# Mutating a nanobody against restriction endonuclease subunit S

The starting design is a nanobody that lays all three CDR loops against a largely helical surface of its target, restriction endonuclease subunit S from Pleurocapsales (possibly one domain of it).

Target sequence: MGIPSEIQYIIERLNIELDYIQEQTQHGLGILKPLLNRFPNNNLLVQFYGYLNNSLFVVDVYKRRIQIIIELLQQENLSSEEIQATGEELSNLQGKTIESKIGLENIIQRLEALL

Starting nanobody: QVQLVESGGGPVEAGGSLRLSCAASGRLFILYNLAWFRQAPGKEREFLSVLYVAGPPPSIADSVKGRFTMSRDPAKITVYLQMNGLKPEDTAVYYCAASRELDPDLVRSEENMDDWGQGTQVTVSS

Structure prediction before any mutation:
């Protein structure tokens, strides 16, 4: 089954963004963990740790949702309305991914300023 | 949006078992998290369990852990709540609910459900 080109493009962009988020989160954790070892009760550092761990979880969840959509689009007997709804779900994931990226970039910038 | 129809409620003796069913249909129901809630007389609606589209393993409330199990059939059109060791305090209207919410913690809250079933009454006698 062919996946519509518009949907393929969204999936490709999402995977690129999710890979970026994963890489930046690992970078942030690399900065943060030594700081937390030295200042384990600092409220701001603890909040950043929670956010960075949640970002890894979000990447995993969103990648799994994308895979479910890919498998659904490969099934026979999907109506044009059902195909349209997968596009809407992917657009929702794009919006959530952009929100996560912006929050993550702010945290990374603040962590880098501490070095 | 999804349409949800619960069934399988009814009277049962304490210590007994019931299996509730929720038939889901509608546009891309497979992309919805599916949850069970209950509401006892005079109480707020209580989260029981959720089966996530993707993410963590199925979640179940501590109050029913070990007695209730949520599952889905292989065709993914029906979800179940298996209730064992029923007690009089389990008497409630049981609701199936669906949510497109992506945050697993928010999916446990009734205000983040997109669609609800009509409910099915479970009455546990002493």
């Amino acid at each position: 089954m062919g996946i519509p080109s518009e949907i393929q493009y969204i999936i490709e962009r999402l995977n690129i963004e999710l890979d970026y988020i994963q890489e930046q989160t690992q970078h942030g954790l690399g900065i943060l963990k030594p700081l937390l070892n030295r200042f384990p009760n600092n409220n701001l550092l603890v909040q950043f740790y929670g956010y960075l761990n949640n970002s890894l979880f979000v990447v995993d969840v969103y990648k799994r949702r994308i895979q479910i959509i890919i498998e659904l689009l490969q099934q026979e007997n999907l109506s044009s309305e059902e195909i349209q709804a997968t596009g809407e779900e992917l657009s929702n994931l794009q919006g959530k991914t952009i929100e996560s990226k912006i929050g993550l970039e702010n945290i990374i910038q603040r962590l880098e300023a501490l070095l | 949006q999804v349409q949800l129809v619960e069934s399988g409620g009814g009277p049962v003796e304490a210590g007994g078992s019931l299996r509730l069913s929720c038939a889901a249909s509608g546009r891309l129901f497979i992309l919805y998290n599916l949850a069970w809630f209950r509401q006892a007389p005079g109480k707020e609606r209580e989260f029981l369990s959720v089966l996530y589209v993707a993410g963590p393993p199925p979640s179940i409330a501590d109050s029913v852990k070990g007695r209730f199990t949520m599952s889905r059939d292989p065709a993914k059109i029906t979800v179940y709540l298996q209730m064992n060791g029923l007690k009089p305090e389990d008497t409630a209207v049981y609701y199936c609910a669906a949510s497109r919410e992506l945050d697993p913690d928010l999916v446990r809250s009734e205000e983040n459900m997109d669609d609800w079933g009509q409910g099915t009454q479970v009455t546990v006698s002493s």

Residues are numbered sequentially along each chain, not by an antibody scheme. In CDR1, L28 rests on target E82 and A85, and I30 on target L72. Binder L31 meets target I69 and E89 and makes a backbone hydrogen bond to R65. In CDR2, V53, A54 and P56 touch target R65, R64 and F57, respectively. In CDR3, R100 forms a salt bridge with target E89, L102 sits among target Y62, R65, L93 and K96, and P104 meets target F57.

All structures are computed, and the effects on binding are estimates that no experiment has checked.

## 1. L28I

What does L28I do in CDR1? The design scores above the start and becomes the running best. Leucine touches target E82 and A85, whereas isoleucine keeps only E82. However, binder L31 now reaches A85, and binder R27 meets target Q75. Moving the side-chain branch closer to the backbone may help the neighboring residues settle.

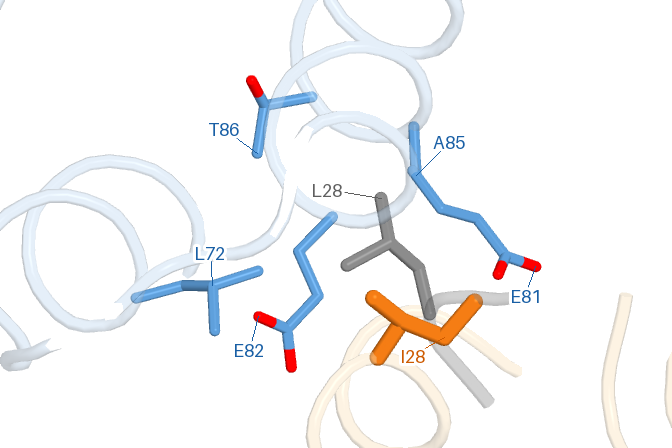
L28I is shown near target E82 and A85, with the old side chain gray, the new one orange and target residues blue. Each close-up shows one of several predicted models, with close polar atoms joined by dashes; the discussion ignores those that don't recur across predictions.

## 2. I28E, L31F and L102I

How do I28E, L31F and L102I fare together? The variant is a far poorer predicted binder and is discarded. In the running best, I28 touches target E82, L31 meets target L72 and A85, and L102 meets target R65, N92 and L93. The variant cannot be placed reliably on the target. Repulsion from E82 or crowding by phenylalanine is plausible, but no single mutation can be blamed.

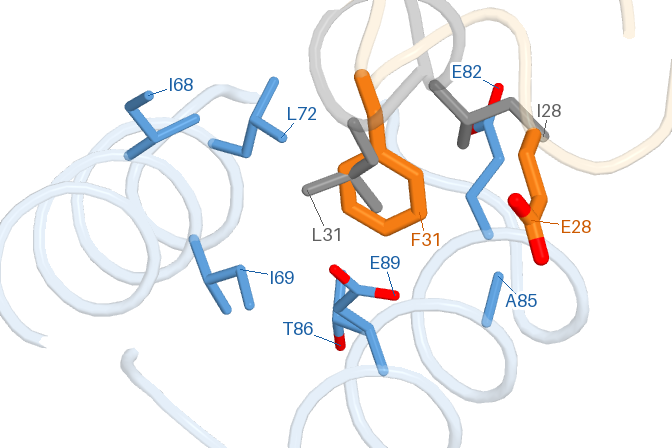
L31F and I28E appear with target residues including I69, L72, E82 and A85.

## 3. P104F

What follows when P104F puts an aromatic ring in CDR3? Predicted affinity increases, and the mutation is carried forward. The proline has no stable target contact in the running best, while phenylalanine lies against target F57 and V61. Covering this hydrophobic patch probably outweighs the loss of binder I28's contact with target E82.

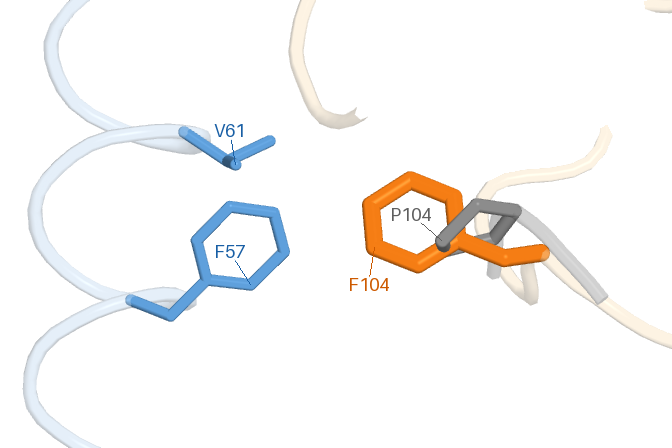
P104F is drawn beside target F57 and V61.

## 4. R100W

How does the interface respond to R100W? The design scores far below the running best, so arginine stays. R100 forms a salt bridge with target E88 and a hydrogen bond to the backbone of target A85. With tryptophan, no dependable binding arrangement emerges. A bulky, neutral ring probably cannot replace a flexible positive group on this acidic stretch.

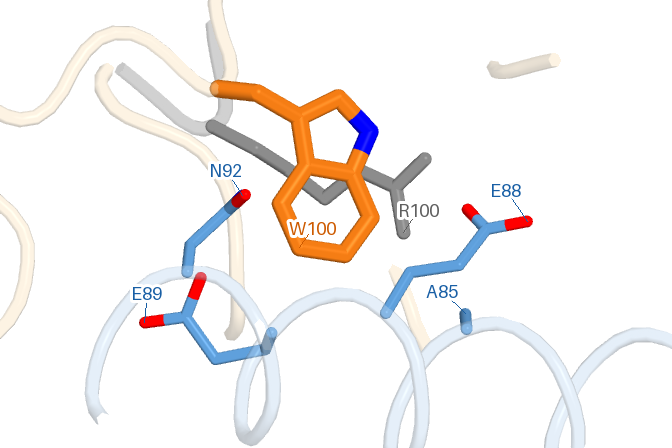
Target A85, E88, E89 and N92 are shown around R100W.

## 5. L34M, L102F and V107A

What is the joint effect of L34M, L102F and V107A? The combination is computed to be favorable, and all three join the running best. Phenylalanine keeps leucine's contacts with target R65, N92, L93 and K96 and adds Y62. Binder positions 34 and 107 have no lasting target contact before or after.

Elsewhere, binder I28 regains target E82, binder E101 gains a backbone hydrogen bond to target R65, and binder R27 loses a hydrogen bond to target Q75. The ring may fill its site more completely, although this trial cannot separate its contribution from the other two.

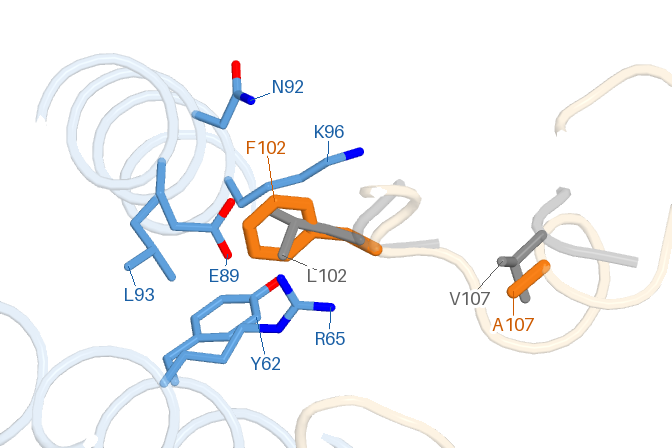
L102F and V107A are shown with target residues including Y62, R65, L93 and K96.

## 6. R27K, P56D and F104L

Where do R27K, P56D and F104L leave the design? It is far inferior by the score, and none is kept. Lysine preserves arginine's hydrogen bond to the backbone of target E76, but loses Q75 and trades the E82 salt bridge for a backbone hydrogen bond. Aspartate gives up proline's contact with target F57 and only grazes R64. Leucine lacks phenylalanine's hold on target F57 and V61.

Binder I28 also loses target E82, binder L31 exchanges target L72 and A85 for I68, and binder A54 gains a backbone hydrogen bond to target R64. Any of the three mutations could contribute to the decline.

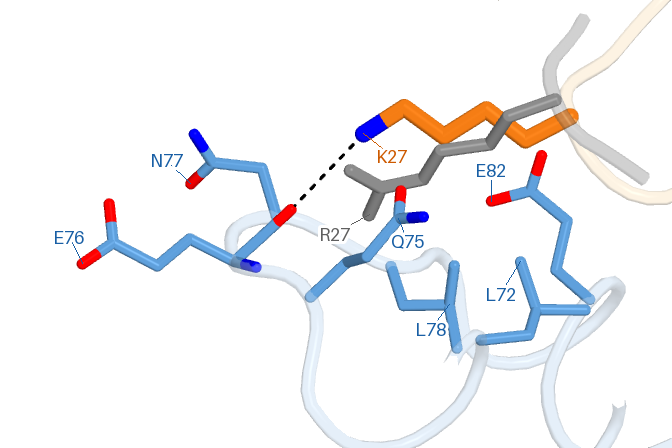
R27K is pictured with target residues including Q75, E76 and E82.

## 7. G55D

What happens when G55D adds a side chain in CDR2? Predicted affinity decreases, and glycine is retained. Glycine brushes target F57 and V61, while aspartate makes only faint contact with target R64. These contacts explain little; the loop may depend on glycine's small size or backbone freedom.

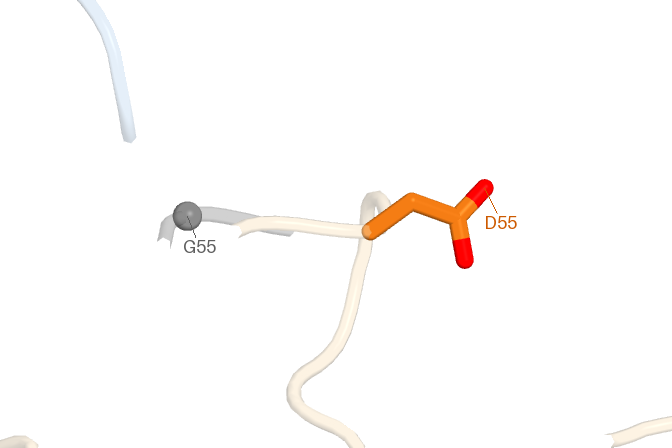
G55D is shown with the old binder laid onto the new pose.

## 8. F102A

What comes of trimming a ring to a methyl group with F102A? The mutation is computed to be strongly unfavorable and is dropped. Phenylalanine nestles among target Y62, R65, N92, L93 and K96, whereas alanine scarcely reaches Y62 and R65. The site appears to need bulk against its hydrophobic residues and the carbon stems of its charged ones.

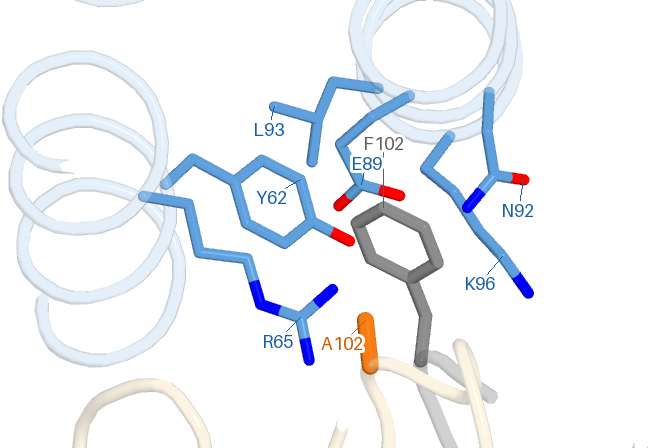
F102A appears among target Y62, R65, E89, N92, L93 and K96.

## 9. R27A

How does R27A compare with the running best? It scores far below it and is set aside. Arginine lies against target Q75, hydrogen-bonds to the backbone of E76 and forms a salt bridge with E82. Alanine offers only a backbone hydrogen bond to E82, suggesting that the arginine side chain anchors this end of CDR1.

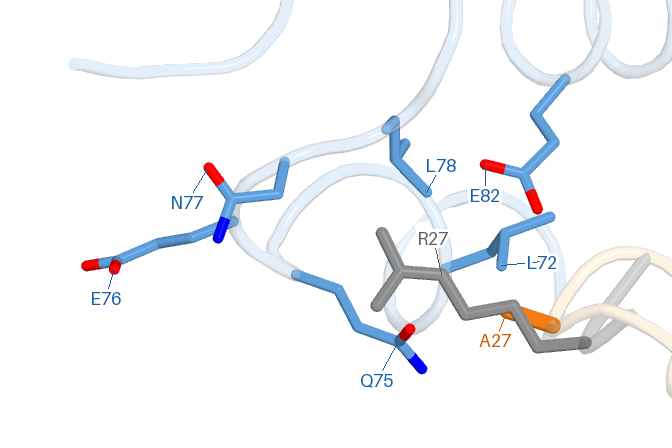
R27A is drawn near target Q75, E76, N77, L78 and E82.

## 10. L31V

What does shortening a hydrophobic side chain through L31V do? Predicted affinity decreases sharply, so leucine stays. Leucine contacts target I69, L72, A85 and T86, while valine meets only E89. Valine is probably too short to fill the space between these helices.

The effects also spread. Binder R100 loses its salt bridge with target E88, binder I28 shifts from target E82 to T86, and binder R27 trades packing against target Q75 for a hydrogen bond.

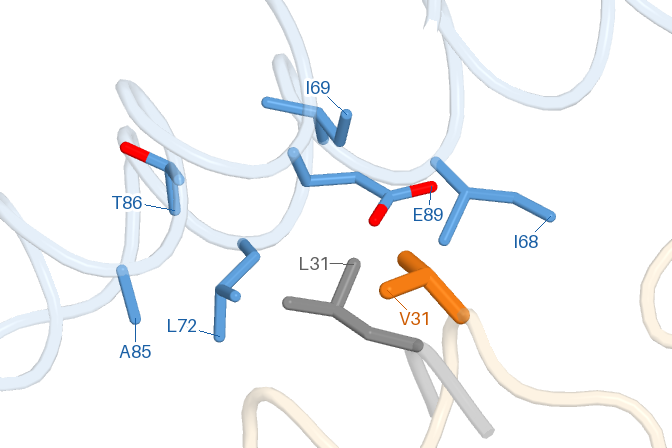
L31V is shown amid target I68, I69, L72, A85, T86 and E89.

## 11. I28T

What changes when I28T introduces a hydroxyl group? Predicted affinity is essentially unchanged, and the running best keeps isoleucine. Both residues rest on target E82 and A85. Both also branch at the beta carbon, so shape may matter more here than hydrophobicity.

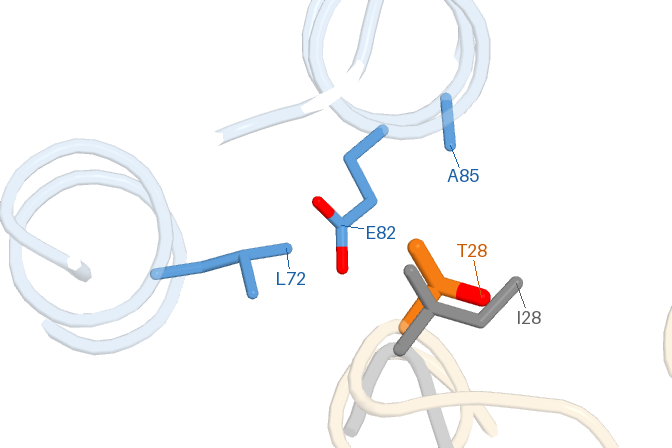
I28T is pictured beside target L72, E82 and A85.

## 12. I28A, I30L and G55E

How does a design with I28A, I30L and G55E perform? It is a poorer predicted binder and is not kept. Position 28 retains target E82 but loses A85. Position 30 goes from resting on target I68 and L72 to skimming I68, and position 55 loses its light touch on target F57 and V61.

Binder R27 gains a hydrogen bond to target Q75 and a backbone one to E82, and binder L31 reaches target I68. Thinner CDR1 packing and the loss of glycine may both matter, but their shares are unresolved.

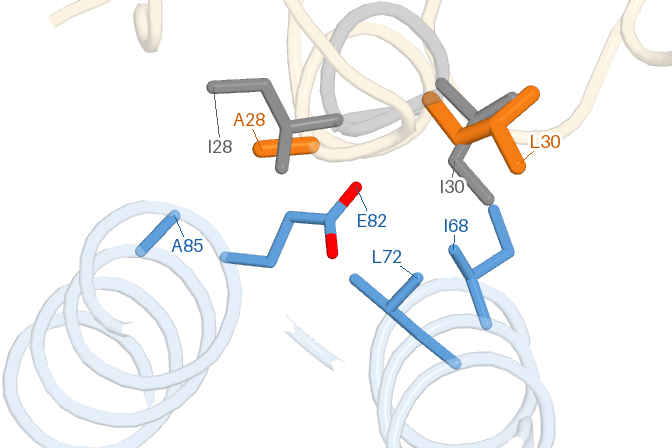
I28A and I30L appear with target I68, L72, E82 and A85.

## 13. R27H

What is the effect of R27H? The variant is far inferior by the score, and arginine remains. Histidine keeps the contact with target Q75 but loses the E76 hydrogen bond and E82 salt bridge. Binder L31 also loses target A85, and binder E101 its backbone hydrogen bond to target R65. Shorter and mostly neutral, histidine seems to lack arginine's combination of reach, charge and hydrogen-bonding geometry.

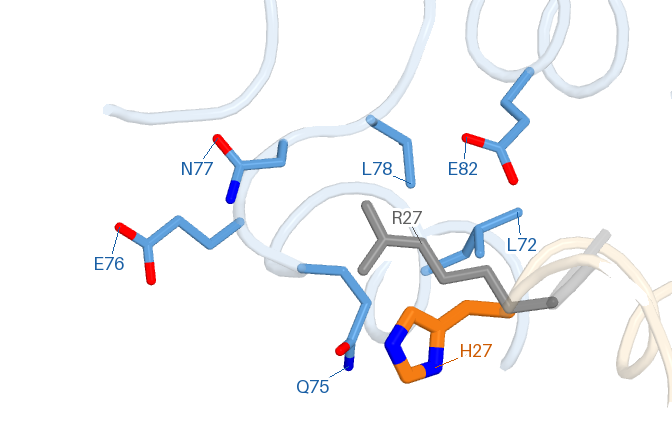
R27H is shown with target residues including L72, Q75, E76 and E82.

## 14. G55Q

How does the neutral side chain of G55Q fare? It is computed to be unfavorable and is dropped. Glutamine replaces glycine's slight contacts with target F57 and V61 by a hydrogen bond to R64, so the contacts alone do not explain the decline. Since aspartate also scores below glycine, size or backbone geometry is a likelier cause than charge.

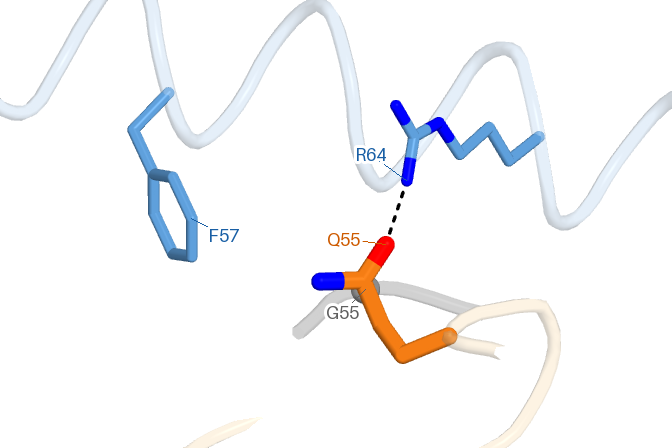
G55Q is drawn near target F57 and R64, with the old binder laid onto the new pose.

## 15. F102E

What results when F102E exchanges a ring for an acid? The design scores far below the running best and is discarded. Glutamate hydrogen-bonds to target N92 and still touches K96, but loses Y62, R65 and L93 and brings its negative charge close to target E89. Binder R100, E101 and F104 lose their links to target E88, R65 and V61, respectively. Lost packing and repulsion probably act together.

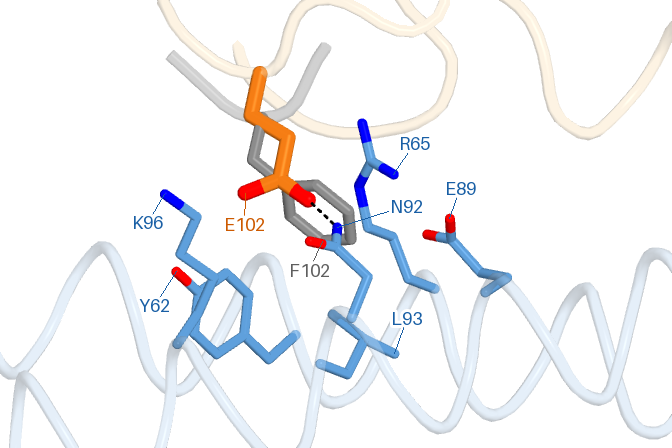
F102E appears with target Y62, R65, E89, N92, L93 and K96.

## What this target wants from a binder

The overall best is the design from trial 5. It carries L28I, L34M, L102F, P104F and V107A, scores far above the start and has a confidently predicted interface.

Final nanobody: QVQLVESGGGPVEAGGSLRLSCAASGRIFILYNMAWFRQAPGKEREFLSVLYVAGPPPSIADSVKGRFTMSRDPAKITVYLQMNGLKPEDTAVYYCAASREFDFDLARSEENMDDWGQGTQVTVSS

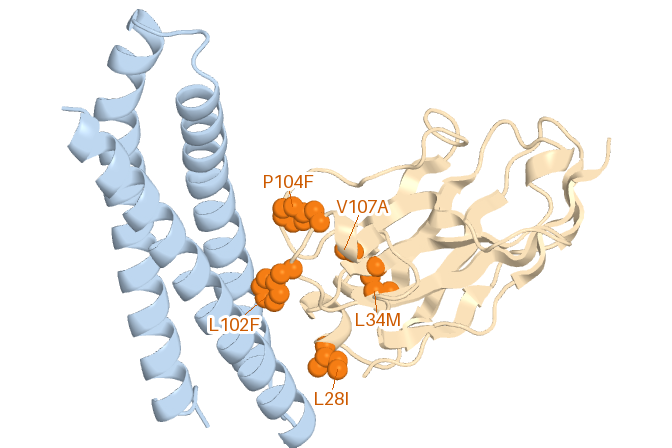
The whole final complex shows the target in pale blue and the binder in pale orange, with side chains that differ from the start as orange spheres.

The predictions favor hydrophobic packing supported by arginine anchors. In CDR3, they favor phenylalanine at 104 against target F57 and V61, and a large nonpolar side chain at 102 among target Y62, R65, N92, L93 and K96. In CDR1, leucine at 31 suits the space between target I69, L72, A85 and T86, with binder I30 alongside, while position 28 accepts isoleucine or threonine. Arginine is preferred at 27, facing target E76 and E82, and at 100, facing target E88 and E89.

The predictions argue against replacing either arginine, shortening binder L31, putting a small or acidic residue at binder position 102, or exchanging binder G55 for an acidic or long polar residue.